# Shaping a nanobody against a DUF7668 protein

The target is a DUF7668 domain-containing protein from Gammaproteobacteria. The site spans several strands, their neighbouring loops and a short stretch of helix.

Target sequence: MIIEPRAVKDEESAHPIAGSWRPIFRDVVKAFAEDDFELSQVVPGVAPVDPSIASQNRAYVRNYGELLVELPEDTWATSCAQWMGQHWEVLVDLYIKGEGASDLVLTGHINELNGKPQFTVGLIYVP

Starting nanobody: QVQLQESGGGLVQPGGSLRLSCAASGRLYNGRFMSWFRQAPGKEREFVATATLVSDAAFYADSVQGRFTVSRDNAKNTVYLQMNSLKPEDTAVYYCAISRGRGGEPAVDYWGQGTQVTVSS

In silico complex, binder last:
């Protein structure tokens, strides 16, 4: 049995993405892989996507020139969350068809809302 | 700011072993990877190996796969590169680096000063 990590409020170090958050990110990236950067269908645990962010992300991914795929388990070895005092900043490594891991990272932040995580989609880019 | 200090370089015969250390000071919360690069005289710096700072995963260049191993000591905030079965081609200055992404040099936020490894009879 693999014990998945919990969310950690540690201002000094980044930690793996909490196990309970991983379905949120899988659902978001699946939508992006289907060219739905707006999340036109409601995704549980995700705030509405800023239309400007959606437009920028679509353009960035198209200019990158590769097709996103759904997140594989391998992303959790390198993706991380950093507690900032009132929220977590997250970095989720994205994967592409035919090549596996890419240089692209999905960013954003997680707030606690009544004890439950809510993800706000940030920019996709190469660090 | 993060400062990186490599140590453990030296002169070794072919087939020998060396262990490099990279000690980090300062806050690392934006770094996800501690990578080793190397630069031989007259050549461009190349990726060698990386340890992820948030899991047990490690990645290696093909030229060193099976001969080099990365490991961590979280209590000392230190990452090691164990180099076995060394060849003259491994002669280079070895650099430690901290980065946010797994990409090459553009993803690097911090570089160490380097430590010389010389493999010669």
């Amino acid at each position: 049995m693999i014990i998945e990590p919990r969310a950690v409020k540690d201002e000094e170090s980044a930690h793996p993405i909490a196990g309970s958050w991983r379905p949120i990110f899988r659902d978001v990236v699946k939508a992006f892989a289907e060219d739905d950067f707006e999340l036109s269908q409601v995704v549980p645990g995700v705030a509405p996507v800023d239309p400007s962010i959606a437009s920028q992300n679509r353009a960035y991914v198209r200019n990158y020139g590769e097709l996103l795929v759904e997140l594989p388990e391998d992303t959790w070895a390198t993706s991380c969350a950093q507690w900032m005092g009132q929220h977590w900043e997250v970095l989720v490594d994205l994967y592409i068809k035919g090549e596996g891991a890419s240089d692209l990272v999905l960013t954003g932040h997680i707030n606690e809302l009544n004890g439950k995580p809510q993800f706000t989609v940030g920019l996709i880019y190469v660090p | 700011q993060v400062q990186l200090q490599e140590s453990g370089g030296g002169l070794v015969q072919p087939g020998g072993s060396l262990r490099l250390s990279c000690a980090a000071s300062g806050r690392l919360y934006n770094g996800r990877f501690m990578s080793w690069f190397r630069q031989a005289p007259g050549k461009e710096r190349e990726f060698v190996a990386t340890a992820t700072l948030v899991s047990d995963a490690a990645f290696y260049a093909d030229s060193v796969q099976g001969r080099f191993t990365v490991s961590r000591d979280n209590a000392k905030n230190t990452v090691y590169l164990q180099m076995n079965s060394l060849k003259p081609e491994d002669t280079a200055v070895y650099y430690c680096a901290i980065s946010r992404g797994r990409g090459g040099e553009p993803a690097v936020d911090y570089w160490g000063q380097g430590t010389q490894v010389t493999v010669s009879s």

Every structure and binding outcome here comes from computational prediction rather than measurement. Residues are numbered sequentially along each chain, and CDR1, CDR2 and CDR3 are the nanobody's binding loops. Each design makes one change to the running best, initially the starting nanobody.

## 1. Arginine 102 to proline

Which way does changing arginine 102 to proline shift affinity? Sharply downward, the prediction says. In CDR3, Arg102 rests against target Ala101, while the proline variant cannot be placed confidently. Proline removes a long, charged side chain and restricts the backbone, and either could matter.

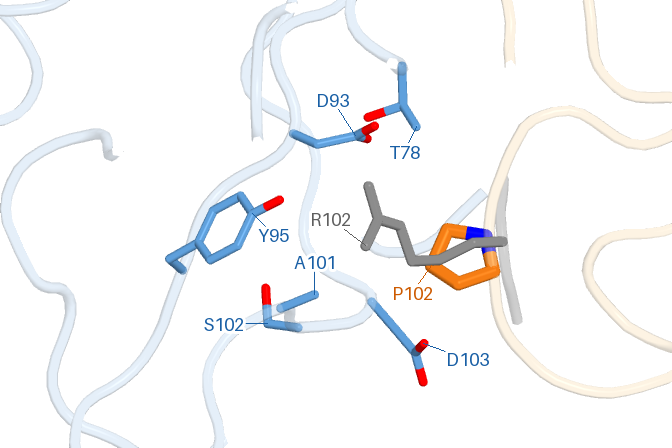
Arginine 102 (gray) to proline (orange), overlaid on the earlier pose, with target Asp93, Tyr95 and Ala101 in blue. Here and below, any dashes link polar atoms that lie close in one sampled model; some don't hold up in repeat predictions, and the text doesn't count them.

## 2. Tyrosine 29 to serine

Would tyrosine 29 to serine help or hurt? It is predicted to hurt badly. This CDR1 ring lies against target Gln82, and with serine no reliable complex emerges. Serine is probably too small to replace the ring's surface.

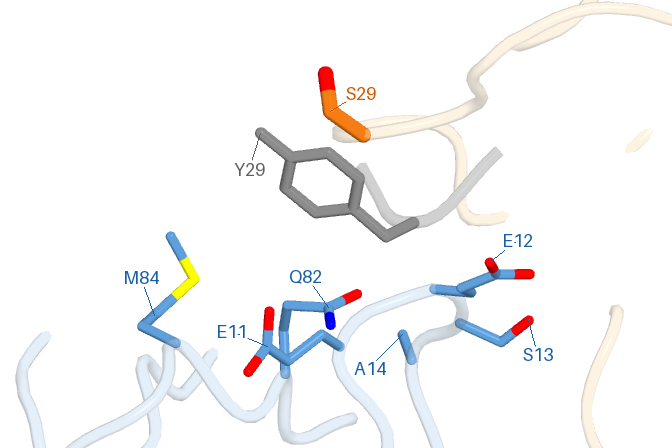
Tyrosine 29 to serine, overlaid on the earlier pose, with target Gln82 and Met84.

## 3. Proline 106 to leucine

Does proline 106 to leucine match, exceed or fall short of the running best? It exceeds it in predicted binding and is carried forward. Pro106 in CDR3 only grazes target Pro127, and leucine makes no lasting contact. However, binder Asn30 gains packing against target Cys80 and hydrogen bonds with target Gln82, so the benefit seems indirect.

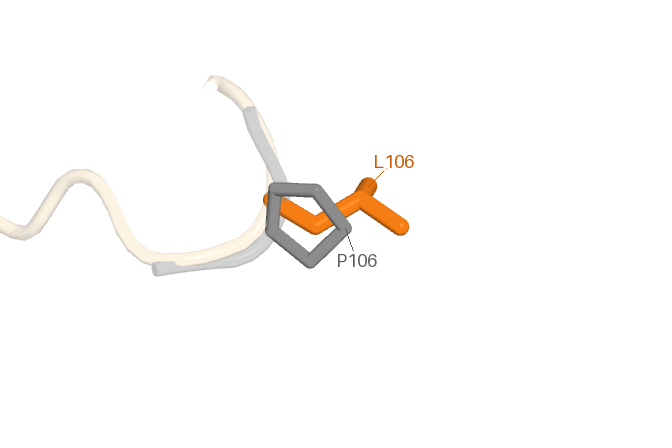
Proline 106 to leucine, with no target residue close enough to draw.

## 4. Serine 55 to phenylalanine

Gain, loss or no change from serine 55 to phenylalanine? A large predicted loss. Ser55 in CDR2 touches target Ala77 and hydrogen-bonds to its backbone. Phenylalanine yields no trustworthy pose, perhaps because it lacks the hydroxyl and crowds the helix.

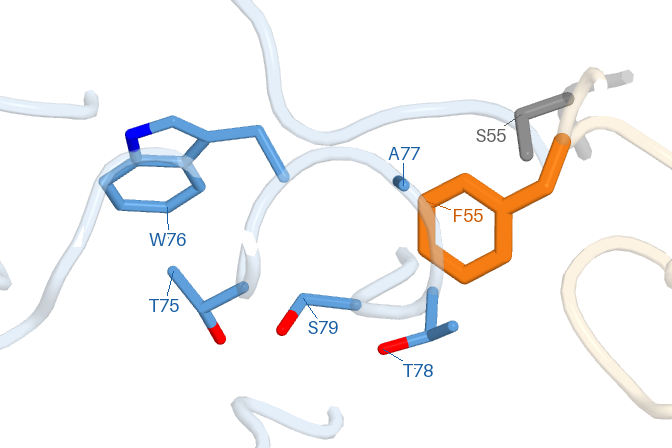
Serine 55 to phenylalanine, overlaid on the earlier pose, with target Ala77 and Thr78.

## 5. Arginine 27 to leucine

Is the binder improved by changing arginine 27 to leucine? It appears not; modelled binding worsens greatly. In the running best, Arg27 of CDR1 forms a salt bridge with target Glu12. Leucine holds no stable contact, the pose shifts, and binder Asn30 loses its links to target Cys80 and Gln82. Arginine may tether CDR1 to this acidic loop.

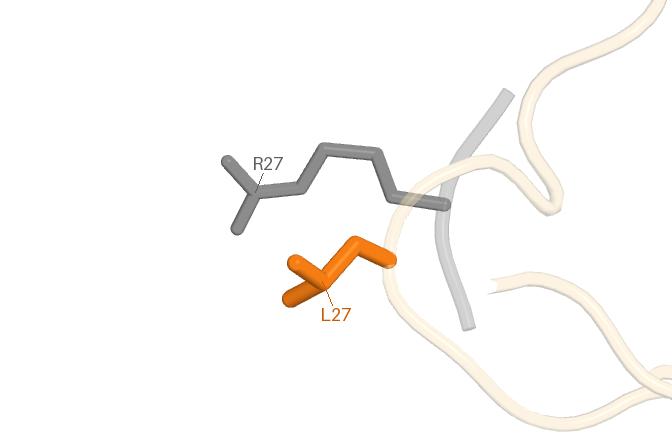
Arginine 27 to leucine, with the old binder overlaid on the new pose and no target residue in range.

## 6. Glycine 101 to phenylalanine

Where does glycine 101 to phenylalanine move affinity? Far downward, by prediction. Gly101 in CDR3 brushes target Pro127, and the variant has no dependable placement. So faint a contact explains little, but the loop may need glycine's smallness or flexibility.

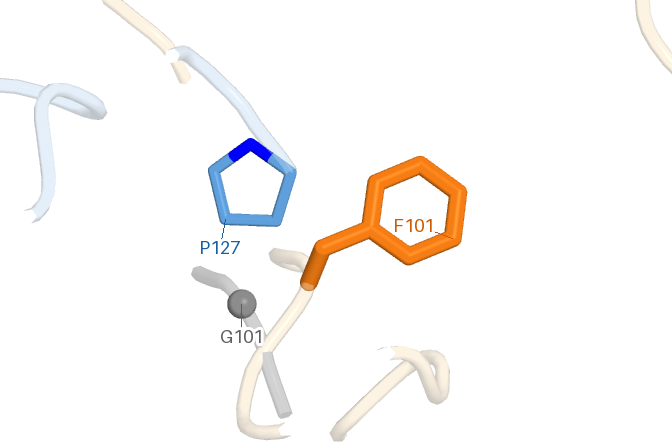
Glycine 101 to phenylalanine, with target Pro127.

## 7. Glycine 31 to phenylalanine

Does glycine 31 to phenylalanine help or hurt? It hurts the computed interaction. Gly31 in CDR1 skims target Ala14 and Gln82, while the ring skims only Ala14. Binder Leu28 and Arg102 gain contacts, but Arg27 loses its salt bridge, Tyr29 leaves target Gln82, and Asn30 drops a hydrogen bond. The losses apparently outweigh the gains.

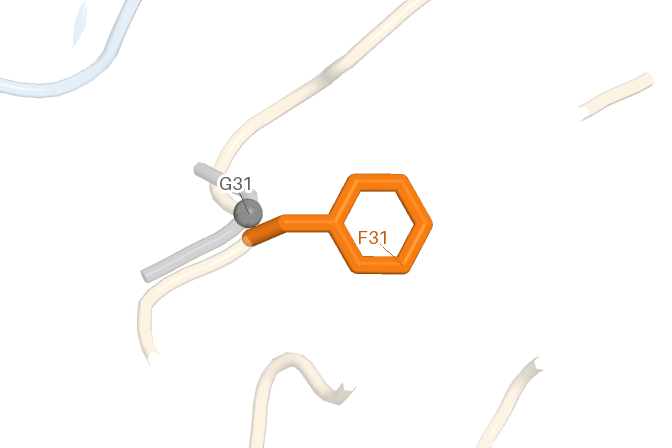
Glycine 31 to phenylalanine, with no target residue near enough to show.

## 8. Alanine 57 to leucine

With alanine 57 changed to leucine, does binding match, exceed or trail the running best? It is predicted to trail. Ala57 in CDR2 lightly touches target Ala77, and leucine adds only a glancing contact with target Thr78. Hydrogen bonds rearrange elsewhere, with binder Leu28, Tyr29 and Arg102 gaining and Asn30 losing, while Tyr29 leaves target Gln82. The extra bulk seems to disturb the fit without packing usefully.

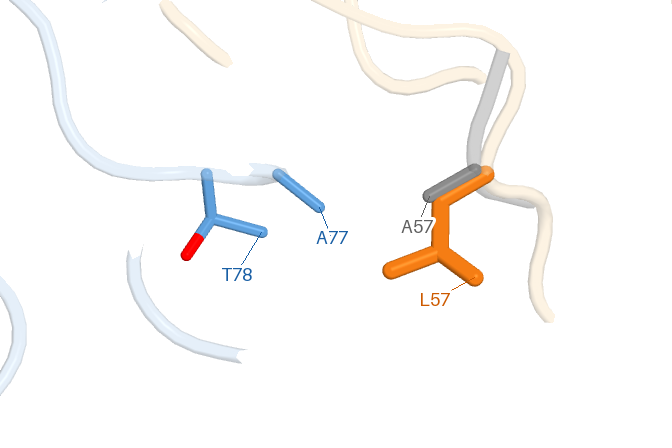
Alanine 57 to leucine, with target Ala77 and Thr78.

## 9. Glycine 31 to leucine

Gain, loss or no change from glycine 31 to leucine? Essentially no change is predicted, so the running best stays. Glycine's faint contacts disappear, and binder Tyr29 and Asn30 give up some of theirs, while Arg102 picks up target Tyr95. Neither larger residue tried here gains a real hold on the target.

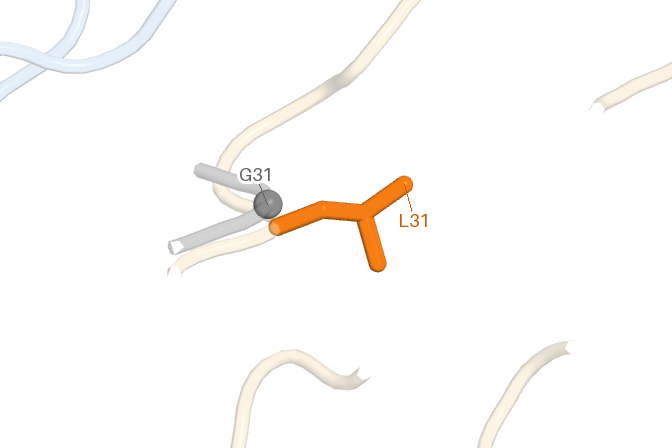
Glycine 31 to leucine, with no target residue within drawing range.

## 10. Threonine 52 to glutamine

Does threonine 52 to glutamine improve the binder? Apparently not; expected binding is much worse. Thr52 in CDR2 sits against target Thr78, and glutamine leaves the complex uncertain. A short, branched side chain probably fits beside the helix better than a long, flexible one.

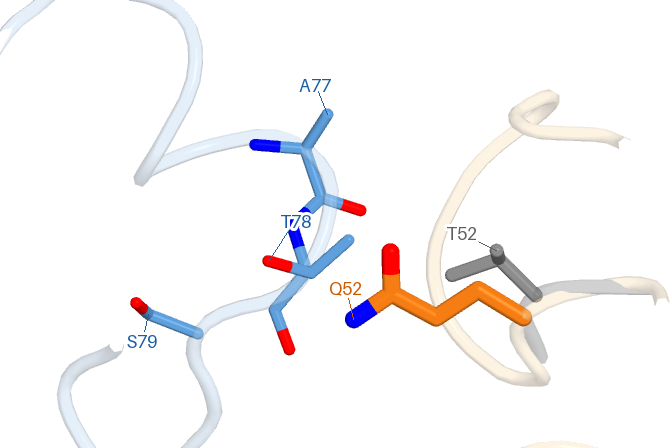
Threonine 52 to glutamine, overlaid on the earlier pose, with target Ala77, Thr78 and Ser79.

## 11. Asparagine 30 to leucine

In which direction does asparagine 30 to leucine shift affinity? Upward in the prediction, and this design becomes the running best. Asn30 in CDR1 contacts target Cys80 and Leu91 and hydrogen-bonds to the backbones of target Gln82 and Glu89. Leucine gives up those side-chain bonds, keeps its own backbone bond to Gln82, and nestles against Glu89 and Leu91.

Nearby, binder Arg27 swaps its salt bridge for a bond to the target Glu11 backbone, Leu28 bonds to target Gln82, and Tyr29 moves from Gln82 to hydrogen-bond with target Glu89. Nonpolar packing beside Leu91 plausibly helps seat the whole loop.

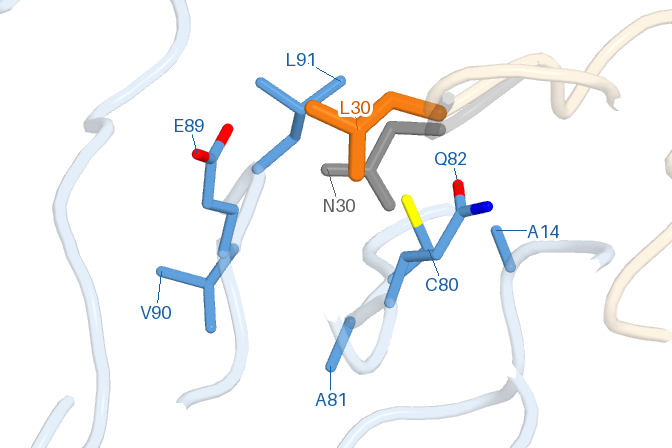
Asparagine 30 to leucine, with target Cys80, Gln82, Glu89 and Leu91.

## 12. Glycine 101 to proline

Would glycine 101 to proline help or hurt? It severely hurts modelled binding. Glycine's light touch on target Pro127 gives way to an uncertain pose. Since phenylalanine fares similarly, CDR3 may need a backbone shape or tight clearance that glycine allows.

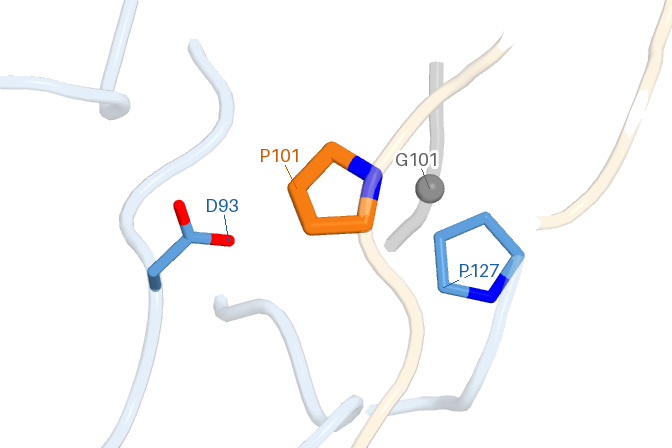
Glycine 101 to proline, overlaid on the earlier pose, with target Asp93 and Pro127.

## 13. Leucine 30 to serine

Does leucine 30 to serine equal, exceed or fall short of the running best? Its predicted binding falls far short. Serine keeps neither the packing against target Glu89 and Leu91 nor the bond to target Gln82. Binder Leu28 and Tyr29 lose their hydrogen bonds to this patch too. Although Tyr29 returns to Gln82 and binder Arg102 reaches target Tyr95, leucine's packing seems hard to replace.

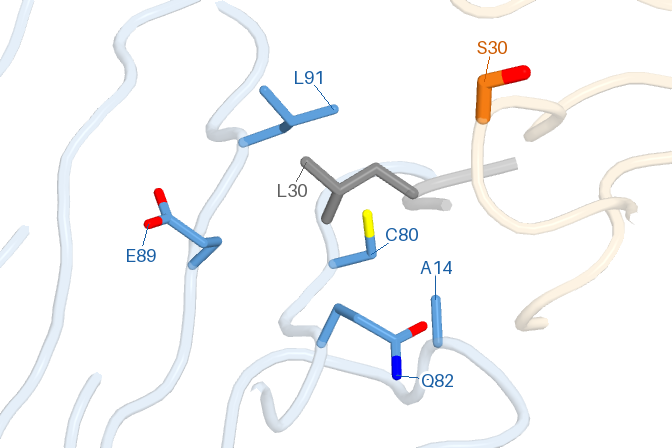
Leucine 30 to serine, with target Gln82, Glu89 and Leu91.

## 14. Leucine 30 to phenylalanine

Gain, loss or no change from leucine 30 to phenylalanine? A predicted loss. The ring keeps leucine's contacts and adds packing against target Cys80 and Gln82, while binder Arg27 and Arg102 also gain contacts. Yet binder Leu28 loses its bond to Gln82, and Tyr29 its packing against target Glu89. The larger residue may touch more at its neighbours' expense.

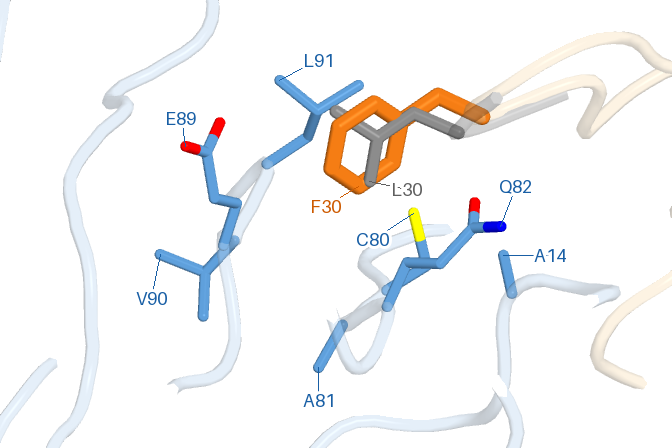
Leucine 30 to phenylalanine, with target Cys80, Gln82, Glu89 and Leu91.

## 15. Arginine 32 to tyrosine

Is the binder improved by changing arginine 32 to tyrosine? It seems not; computed binding is far worse. Arg32 in CDR1 bonds to the target Thr78 backbone, lies across target Cys80 and Leu91, and forms a salt bridge with target Asp93. Tyrosine gives no convincing pose, suggesting that bulk cannot replace the charged tip.

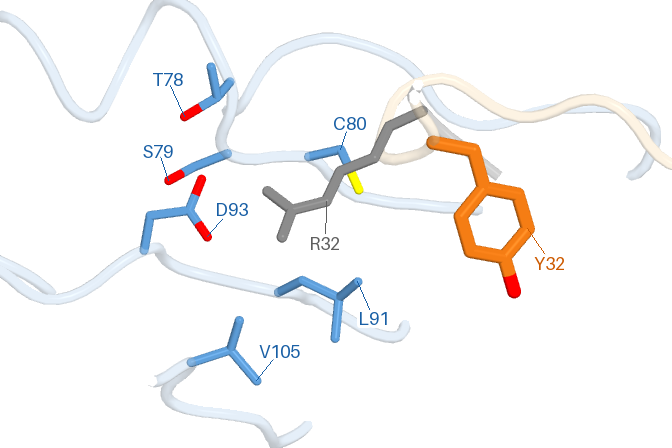
Arginine 32 to tyrosine, overlaid on the earlier pose, with target Thr78, Cys80, Leu91 and Asp93.

## 16. Arginine 32 to asparagine

Which way does arginine 32 to asparagine move affinity? Steeply downward, as computed, with no reliable complex. Asparagine can form hydrogen bonds, but it is uncharged and probably too short to link target Thr78 and Asp93 as arginine does.

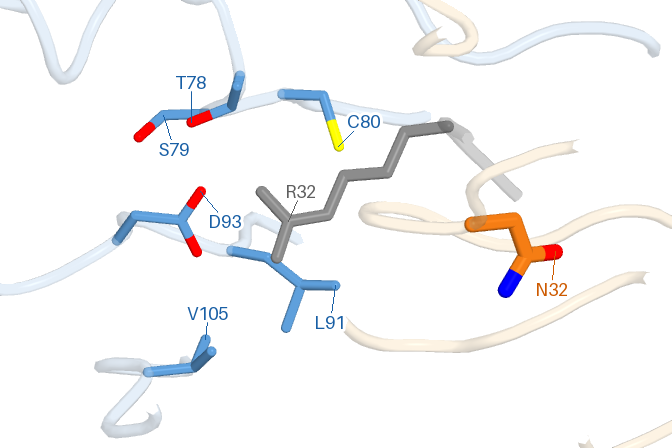
Arginine 32 to asparagine, with target Thr78, Cys80, Leu91 and Asp93.

## What this target wants

The overall best is design 11, which combines proline 106 to leucine with asparagine 30 to leucine. Its interface is confidently modelled, and its predicted binding is far better than the starting nanobody's.

Final sequence: QVQLQESGGGLVQPGGSLRLSCAASGRLYLGRFMSWFRQAPGKEREFVATATLVSDAAFYADSVQGRFTVSRDNAKNTVYLQMNSLKPEDTAVYYCAISRGRGGELAVDYWGQGTQVTVSS

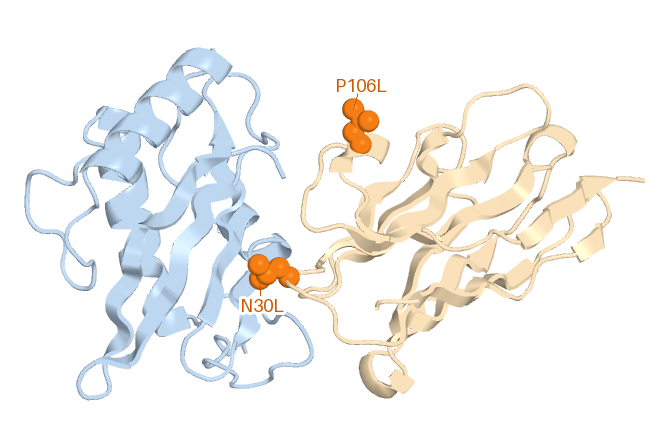
The final complex, with the target pale blue, the binder pale orange, and binder Leu30 and Leu106 as orange spheres.

In CDR1, the predictions favor arginine at 27, beside target Glu11 and Glu12, and at 32, paired with target Asp93. Between them, they favor tyrosine at 29 against target Met84 and Glu89, and a medium-sized nonpolar residue at 30 against target Glu89 and Leu91. The backbones of binder Leu28 and Leu30 hold target Gln82.

At the helix bearing target Ala77 and Thr78, they favor compact CDR2 residues: Thr52, Ser55 and Ala57. Binder Phe33 and Val54 also pack there, though neither is varied.

In CDR3, they favor glycine at 101 and arginine at 102, which in the final model also pairs with target Asp93. Leucine is preferred to proline at 106, apparently for indirect reasons.

The predictions argue against replacing these arginines, enlarging positions 52, 55 or 57, shrinking 29 or 30 to serine, placing phenylalanine at 30, 31 or 101, and putting proline at 101 or 102.